Biochemist: Which surface of the target, a probable molybdenum cofactor guanylyltransferase from Deinococcus, does this minibinder cover?

The target sequence is MPGPRPPLPLAAAITAGGQSRRFGQDKALYRVDGVPMLERVAASLQACAPRLLIAPPGRYDLPGWTVTPDLRPGLGPLAGLEAALTALPQGAEWVAYSAVDLPYLTARYWALLHAAVTPGAQAVVGRDGEGRGQPLAALYHRSALGAVQAHLDRQDLRMRSLLDALQVQAVMWPQVRDAAPLAFTNLNRPPA

The starting binder is MDIDEIILEIQYELTIVFRKIEKLMKEIASSSGSSNSSKKDEIKKLEIQADILRAAIRILVAA

This is the structural model for those sequences.
Amino acid sequence: MPGPRPPLPLAAAITAGGQSRRFGQDKALYRVDGVPMLERVAASLQACAPRLLIAPPGRYDLPGWTVTPDLRPGLGPLAGLEAALTALPQGAEWVAYSAVDLPYLTARYWALLHAAVTPGAQAVVGRDGEGRGQPLAALYHRSALGAVQAHLDRQDLRMRSLLDALQVQAVMWPQVRDAAPLAFTNLNRPPA
Amino acid sequence: MDIDEIILEIQYELTIVFRKIEKLMKEIASSSGSSNSSKKDEIKKLEIQADILRAAIRILVAA
């Protein structure tokens, strides 16, 4: 029996409770093919460490994930990114940051982004077939924290505005499609 | 051997290479500068190693 593999020294964070917290039922717990969406996204990041769940304490039971509440409640995924980057231990430089409503993300998608990390980059972002960067399926370097905090301080909560201020490496749709064609398919409301 | 296990091994090696590059870049930035040429040469070698590992990941994730 081979021994357990050490975890990949790439952190992961999932931000849970965004829009579904505001419009009723908790979509993180909705099942896709019998598996809660939160657990599907978590499975795609299983090799990462540390694994951070950006959510209120006690709201979810996700073994192996450390609950890390927002530092500024109610300010959406930009505040979740602040919490994730602030919680990184010394020696962790990058976090894979995911929304909970991307149940078709795969470990191969994240590996593709990880391969695009370059010196001086502050984010790695996959682009969809329309060329749009996906900031909630992206890697962020710890050096992005200052820009995140500056945007929060002036109440500019748009993830696109953050990306415009960062040194971004993009992974274009043909490579994303070949590795994970459903990566950016989200479920914004409960399945029937 | 499982392709997904091979991808993970290559990711682990790539992380080691990235850490070495970042350490050397920080040393160059914090230095008054006179002995940095050997560190720049080592960064070039590490960048070639990283490019090989990146290409392998790109091929394997699409397999």
């Amino acid at each position: 029996m081979p021994g357990p593999r050490p975890p990949l020294p790439l952190a992961a964070a999932i931000t849970a409770g965004g829009q579904s917290r505001r419009f009723g039922q908790d979509k993180a717990l909705y099942r896709v093919d019998g598996v809660p969406m939160l657990e599907r996204v978590a499975a795609s990041l299983q090799a990462c460490a540390p694994r951070l769940l950006i959510a209120p304490p006690g709201r979810y039971d996700l073994p192996g994930w450390t609950v890390t509440p927002d530092l500024r409640p109610g300010l959406g995924p930009l505040a979740g990114l602040e919490a994730a980057l602030t919680a990184l231990p010394q020696g962790a430089e990058w976090v894979a940051y995911s929304a909970v409503d991307l149940p078709y993300l795969t470990a191969r998608y994240w590996a593709l982004l990880h391969a695009a990390v370059t010196p001086g980059a502050q984010a790695v972002v996959g682009r969809d077939g329309e060329g749009r960067g996906q900031p909630l399926a992206a890697l962020y370097h710890r050096s992005a924290l200052g820009a995140v905090q500056a945007h929060l301080d002036r109440q500019d909560l748009r993830m696109r505005s953050l990306l415009d201020a960062l040194q971004v490496q993009a992974v274009m749709w043909p490579q994303v499609r070949d590795a994970a064609p459903l990566a950016f398919t989200n479920l914004n409301r409960p399945p029937a | 051997m499982d392709i997904d296990e091979i991808i993970l091994e290559i990711q682990y090696e790539l992380t080691i290479v990235f850490r070495k590059i970042e350490k050397l870049m920080k040393e160059i930035a914090s230095s008054s500068g006179s002995s940095n040429s050997s560190k720049k040469d080592e960064i070039k070698k590490l960048e070639i190693q990283a490019d090989i590992l990146r290409a392998a990941i790109r091929i394997l994730v699409a397999a």

Structural biologist: Its two helices cover the target's proline-rich N-terminal loop, the helix carrying R108 through A116, the loop after it, and a patch around D178. Nothing here comes from an assay: the structures and all effects on binding are model predictions.

Biochemist: Binder L8 rests on target L8 and A47, and binder V61 on target R108, L112 and A179. Can I order L8W with V61L without losing predicted binding?

Structural biologist: No, predicted binding drops sharply, and no reliable pose emerges. Both side chains grow, so crowding is plausible at either site.

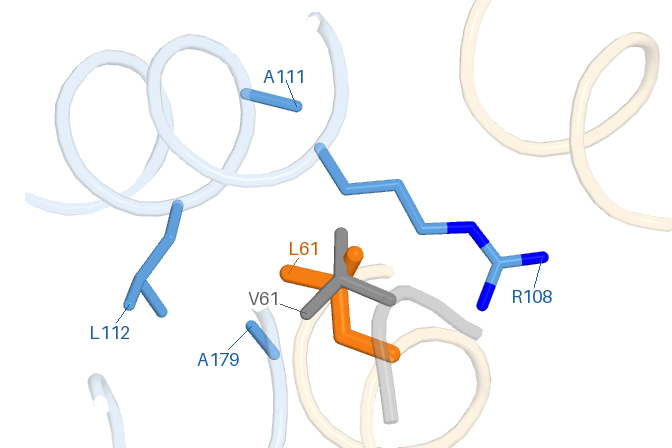
V61L beside target R108, A111, L112 and A179, with the old side chain gray, the new one orange and the target blue. The close-ups each come from a single predicted structure, whose polar contacts are dashed; the text counts only contacts that most of the models share.

Biochemist: Binder Q11 touches target L8 and A111 and hydrogen-bonds to H114, while binder F18 lies on target V117. Are Q11K and F18Y likely to make it stickier?

Structural biologist: No, it is predicted to be far less sticky, with no dependable placement. A charge or a hydroxyl may be unwelcome against these largely nonpolar patches.

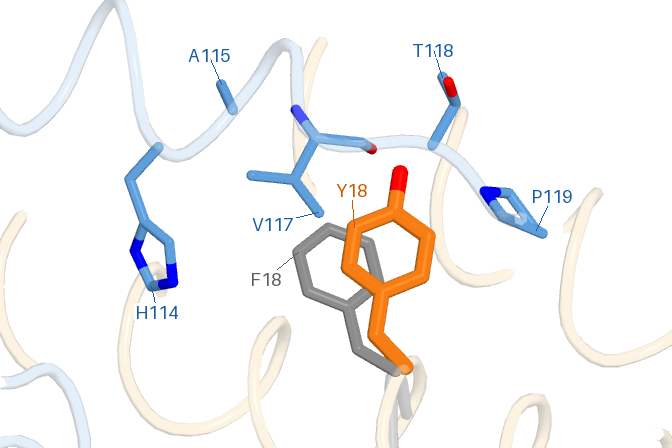
F18Y, laid onto the earlier pose, near target H114, A115 and V117 to P119.

Biochemist: Binder A62 touches target D178. Would Q11M with A62K beat the baseline?

Structural biologist: Yes, it is predicted to, and becomes the baseline. M11 gives up the glutamine's hydrogen bond but packs against target L8, A111 and H114, and binder Y12 gains contact with target R5. Flexible, nonpolar methionine may suit that patch. K62 touches D178 without a salt bridge, and neither mutation can take sole credit.

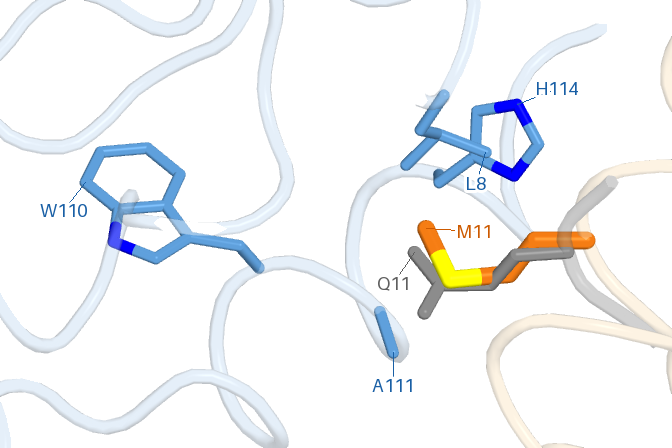
Q11M among target L8, W110, A111 and H114.

Biochemist: Binder L14 grazes target H114 and A115, and binder M25 rests on target P119. Is predicted binding safe with L14H and M25Q?

Structural biologist: No, it is expected to drop. H14 only brushes H114, and Q25 has no steady contact. Binder T15, F18 and R54 also lose contacts with target H114, V117 and A115, respectively, so the more polar pair may loosen this region.

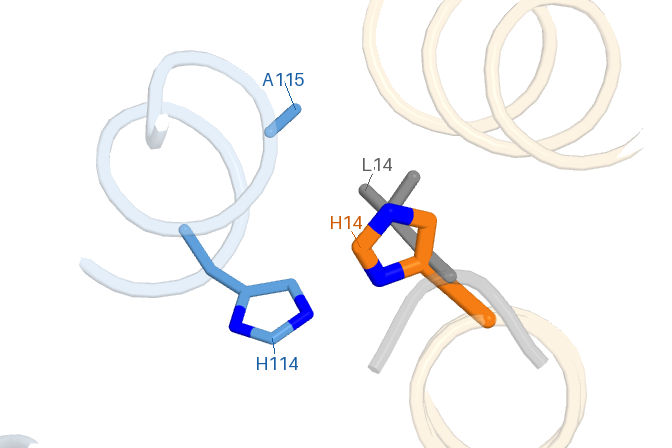
L14H next to target H114 and A115.

Biochemist: Binder Y12 lies along target R5 to P9, hydrogen-bonding to the backbone, and binder K62 touches target D178. Would Y12N with K62A be stickier?

Structural biologist: No, far less sticky in the prediction. A62 still touches D178, but N12 hardly reaches the loop. Losing the tyrosine's contacts may contribute, though the lysine leaves too.

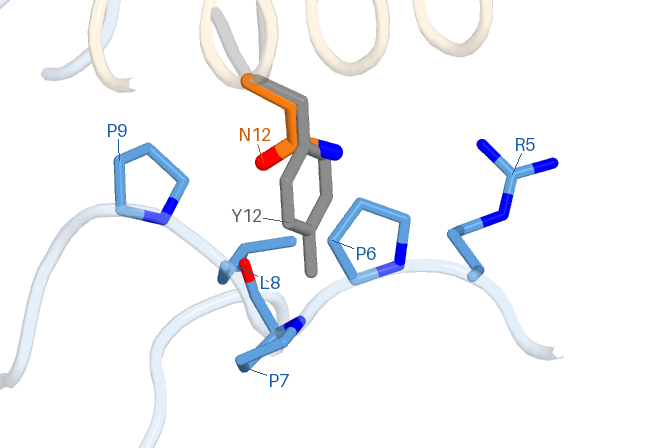
Y12N along target R5 to P9.

Biochemist: Binder R54 packs against target A115 and hydrogen-bonds to the backbone of A115 and V117. Would R54M with K62Y, beside target D178, outdo the baseline?

Structural biologist: It is predicted to fall far short, without a credible pose. Methionine cannot donate hydrogen bonds to backbone carbonyls as arginine does, which makes R54M my suspect.

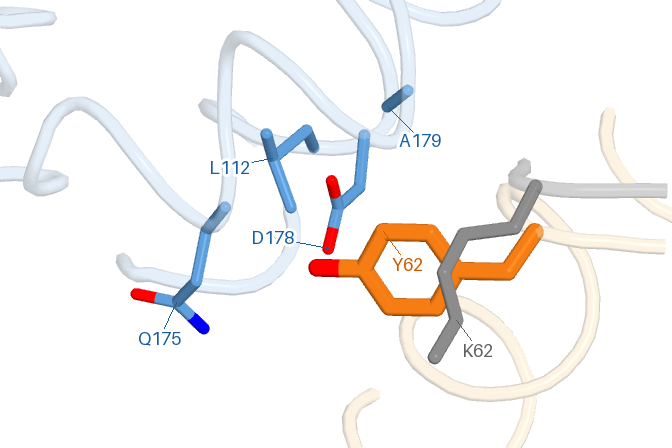
K62Y near target L112, Q175, D178 and A179.

Biochemist: Binder M11 sits against target L8, A111 and H114, and binder L60 skims target R108. Can I order M11L with L60I and expect binding to hold?

Structural biologist: No, predicted binding falls steeply. I60 still skims R108, while L11 trades target L8 for A115. Binder L14 and F18 gain contacts, but T15 loses its hydrogen bond to target H114 and I57 leaves target A111. Branched leucine may shift how the helix sits.

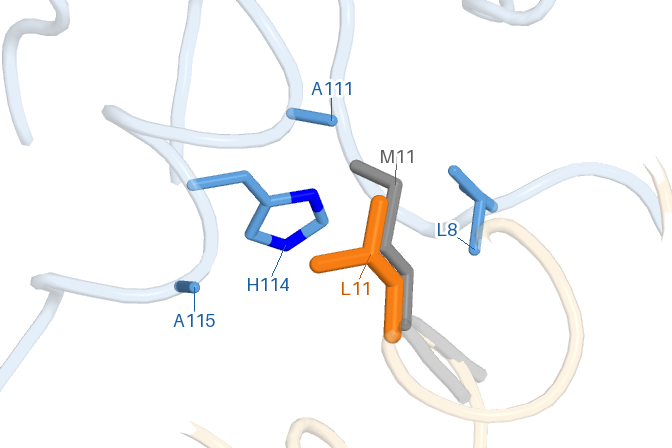
M11L among target L8, A111, H114 and A115.

Biochemist: Binder D4 forms a salt bridge with target R108, and binder F18 covers target V117. Do D4T and F18K add stickiness?

Structural biologist: No, the model predicts much less and finds no trustworthy pose. Removing a charge pair and placing a charge against valine could each be costly.

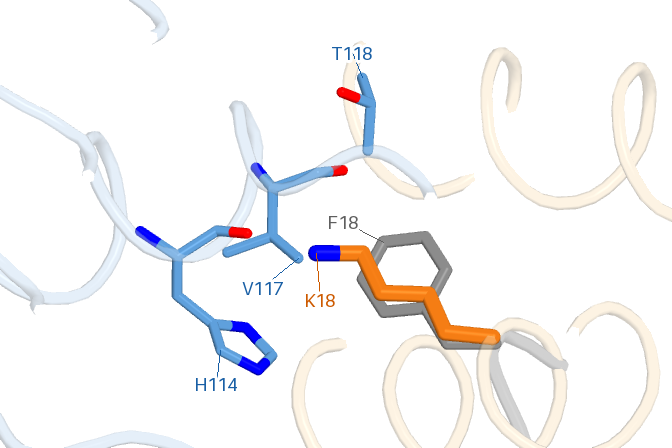
F18K, laid onto the earlier pose, near target H114, V117 and T118.

Biochemist: Binder R19 hydrogen-bonds to the backbone of target G91, as binder R54 does at target A115 and V117. If R19Y with R54I were built, would it beat the baseline?

Structural biologist: It is predicted to trail far behind, with its placement uncertain. Both arginines go, so lost backbone hydrogen bonds are a likely cause.

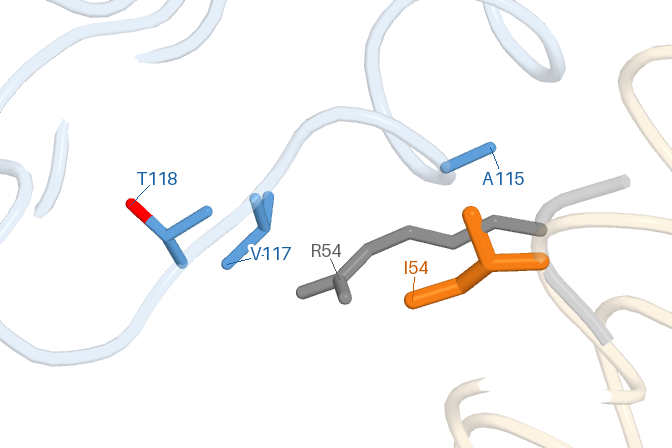
R54I beside target A115, V117 and T118.

Biochemist: Back to binder Y12 on the target's N-terminal loop and binder F18 on target V117. Can I order Y12H with F18I without a predicted loss?

Structural biologist: Yes, predicted binding improves, and this becomes the baseline. H12 packs against target P6, L8 and P9 without the tyrosine's hydrogen bonds, and I18 keeps V117. Binder R19 gains a salt bridge to target E93, and binder E22 reaches target P119. The smaller side chains may let the helix settle better, though their contributions cannot be separated.

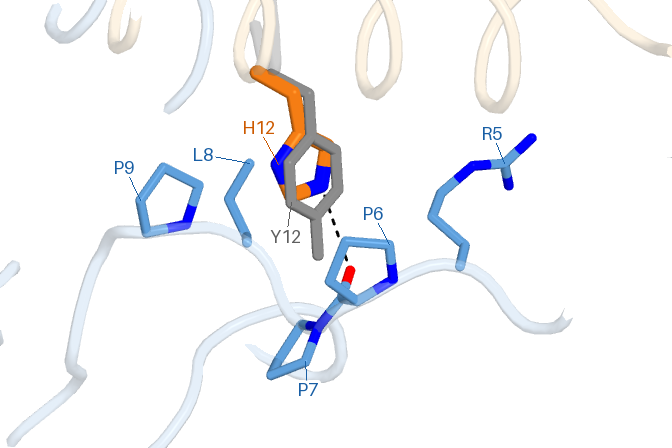
Y12H along target R5 to P9.

Biochemist: With binder H12 on that loop and binder K62 on target D178, would H12T and K62Y make it stickier?

Structural biologist: No, predicted binding is about unchanged, so the baseline stays. T12 only brushes the prolines, and binder M11 loses a backbone hydrogen bond to target H114. Gains may compensate: Y62 touches target D178 and A179, and binder R58 bonds to target A115's backbone. So position 12 need not have a ring, and tolerance of Y62 points to R54M in the earlier pairing.

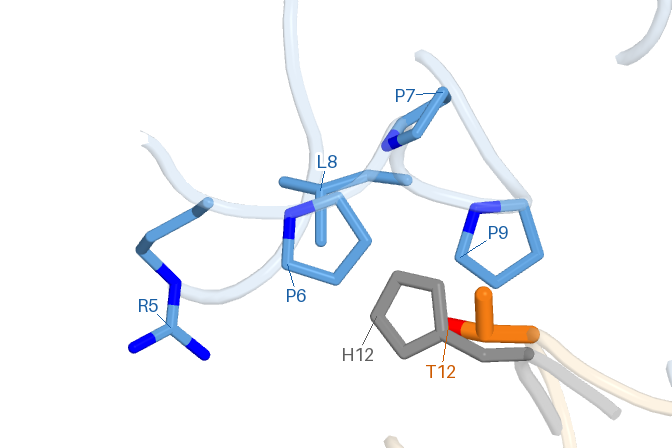
H12T along target R5 to P9.

Biochemist: Binder R54 bonds to the target's backbone, and binder V61 meets target R108, L112 and A179. Would R54A with V61A surpass the baseline?

Structural biologist: No, it is predicted to fall far below. A54 touches target A115 but makes no hydrogen bonds, A61 keeps only faint contacts, and binder I18 leaves target V117. The missing arginine again looks important.

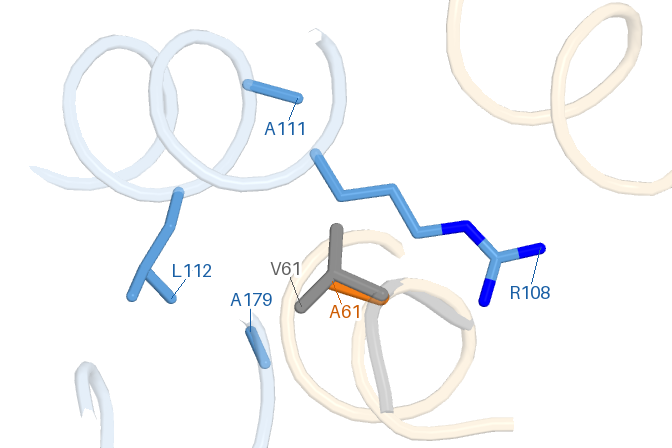
V61A near target R108, A111, L112 and A179.

Biochemist: Binder I57 lies on target A111 and A115. Can I order I57T with V61A and expect to keep binding?

Structural biologist: Yes, predicted binding holds about steady, leaving the baseline in place. T57 retains both alanine contacts, perhaps because it is beta-branched like isoleucine. A61 again makes little contact, and binder K62 leaves target D178. Since V61A is tolerated here, R54A probably drove the previous loss.

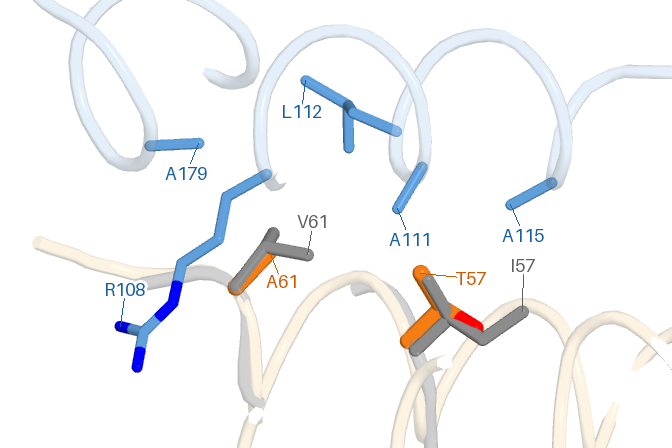
V61A and I57T near target R108, A111, L112, A115 and A179.

Biochemist: Binder R19 engages target G91 and E93, and binder I57 covers target A111 and A115. Are R19H and I57W likely to be stickier?

Structural biologist: No, far less sticky by prediction, with no convincing pose. Tryptophan may be too bulky against that helix, and histidine is shorter than arginine and mostly uncharged.

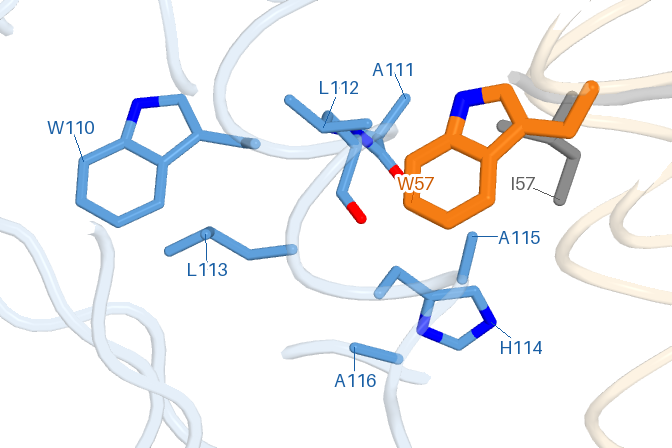
I57W, laid onto the earlier pose, against target W110 to A116.

Biochemist: Binder I3 just reaches target R108, and binder R58 skirts target L112, A115, A116 and Q175. Would I3F with R58Y beat the baseline?

Structural biologist: No, it is predicted to fall short. F3 packs against R108, Y58 against L112 and A115, and binder A63 gains a backbone hydrogen bond to target D178. Yet binder I18 loses target V117 and K62 loses D178, so the rings may gain contact at other positions' expense.

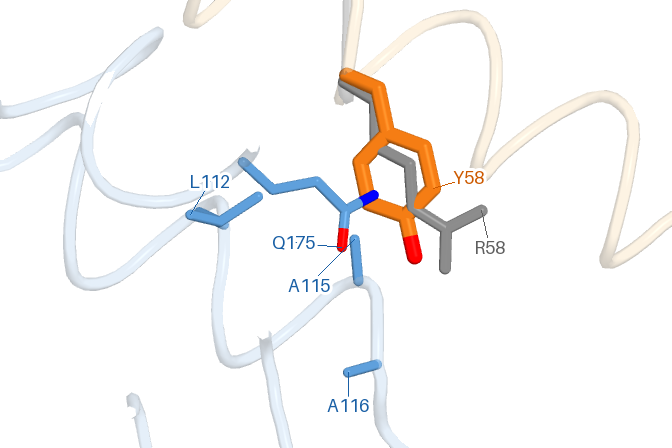
R58Y near target L112, A115, A116 and Q175.

Biochemist: Binder L8 touches target L8 and A47, and binder K62 touches target D178. Can I order L8K with K62R without losing predicted binding?

Structural biologist: Yes, it should hold about level, so the baseline stays. K8 keeps target L8, probably through its hydrocarbon stem, but loses A47. R62 still touches D178.

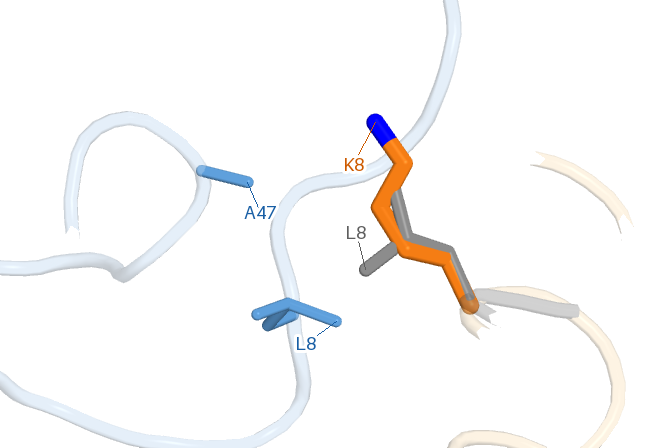
L8K beside target L8 and A47.

Biochemist: Which design comes out best overall?

Structural biologist: The one carrying Q11M, Y12H, F18I and A62K. It has a confidently modelled interface and is predicted to bind far better than the start.

Its sequence is MDIDEIILEIMHELTIVIRKIEKLMKEIASSSGSSNSSKKDEIKKLEIQADILRAAIRILVKA

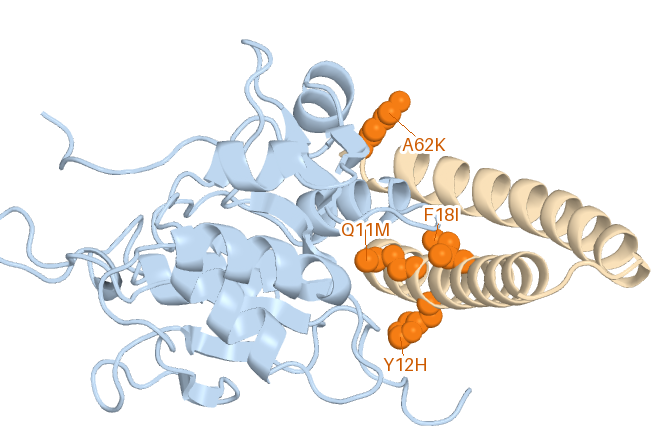
The final complex, with the target pale blue, the binder pale orange and side chains that differ from the start as orange spheres.

Biochemist: So what does this target want from a binder?

Structural biologist: The predictions most consistently favor arginine at binder position 54, bonding to the backbone of target A115 and V117. They also favor methionine at 11 against target L8, A111 and H114, and nonpolar isoleucine at 18 on target V117, together with histidine at 12 on the proline-rich loop. Binder D4 and R19 pair with target R108 and E93, and binder T15 bonds to target H114. These look worth keeping, though T15 is never varied and no mutation is tested alone.

Binder positions 57 and 61 accept smaller side chains, 8 accepts lysine, and 62 is permissive. Judging from paired mutations, the predictions argue against replacing R54, adding bulk at 8, 57 or 61, putting lysine at 11 or 18, leucine at 11 or tyrosine at 18, and making 14 and 25 polar together.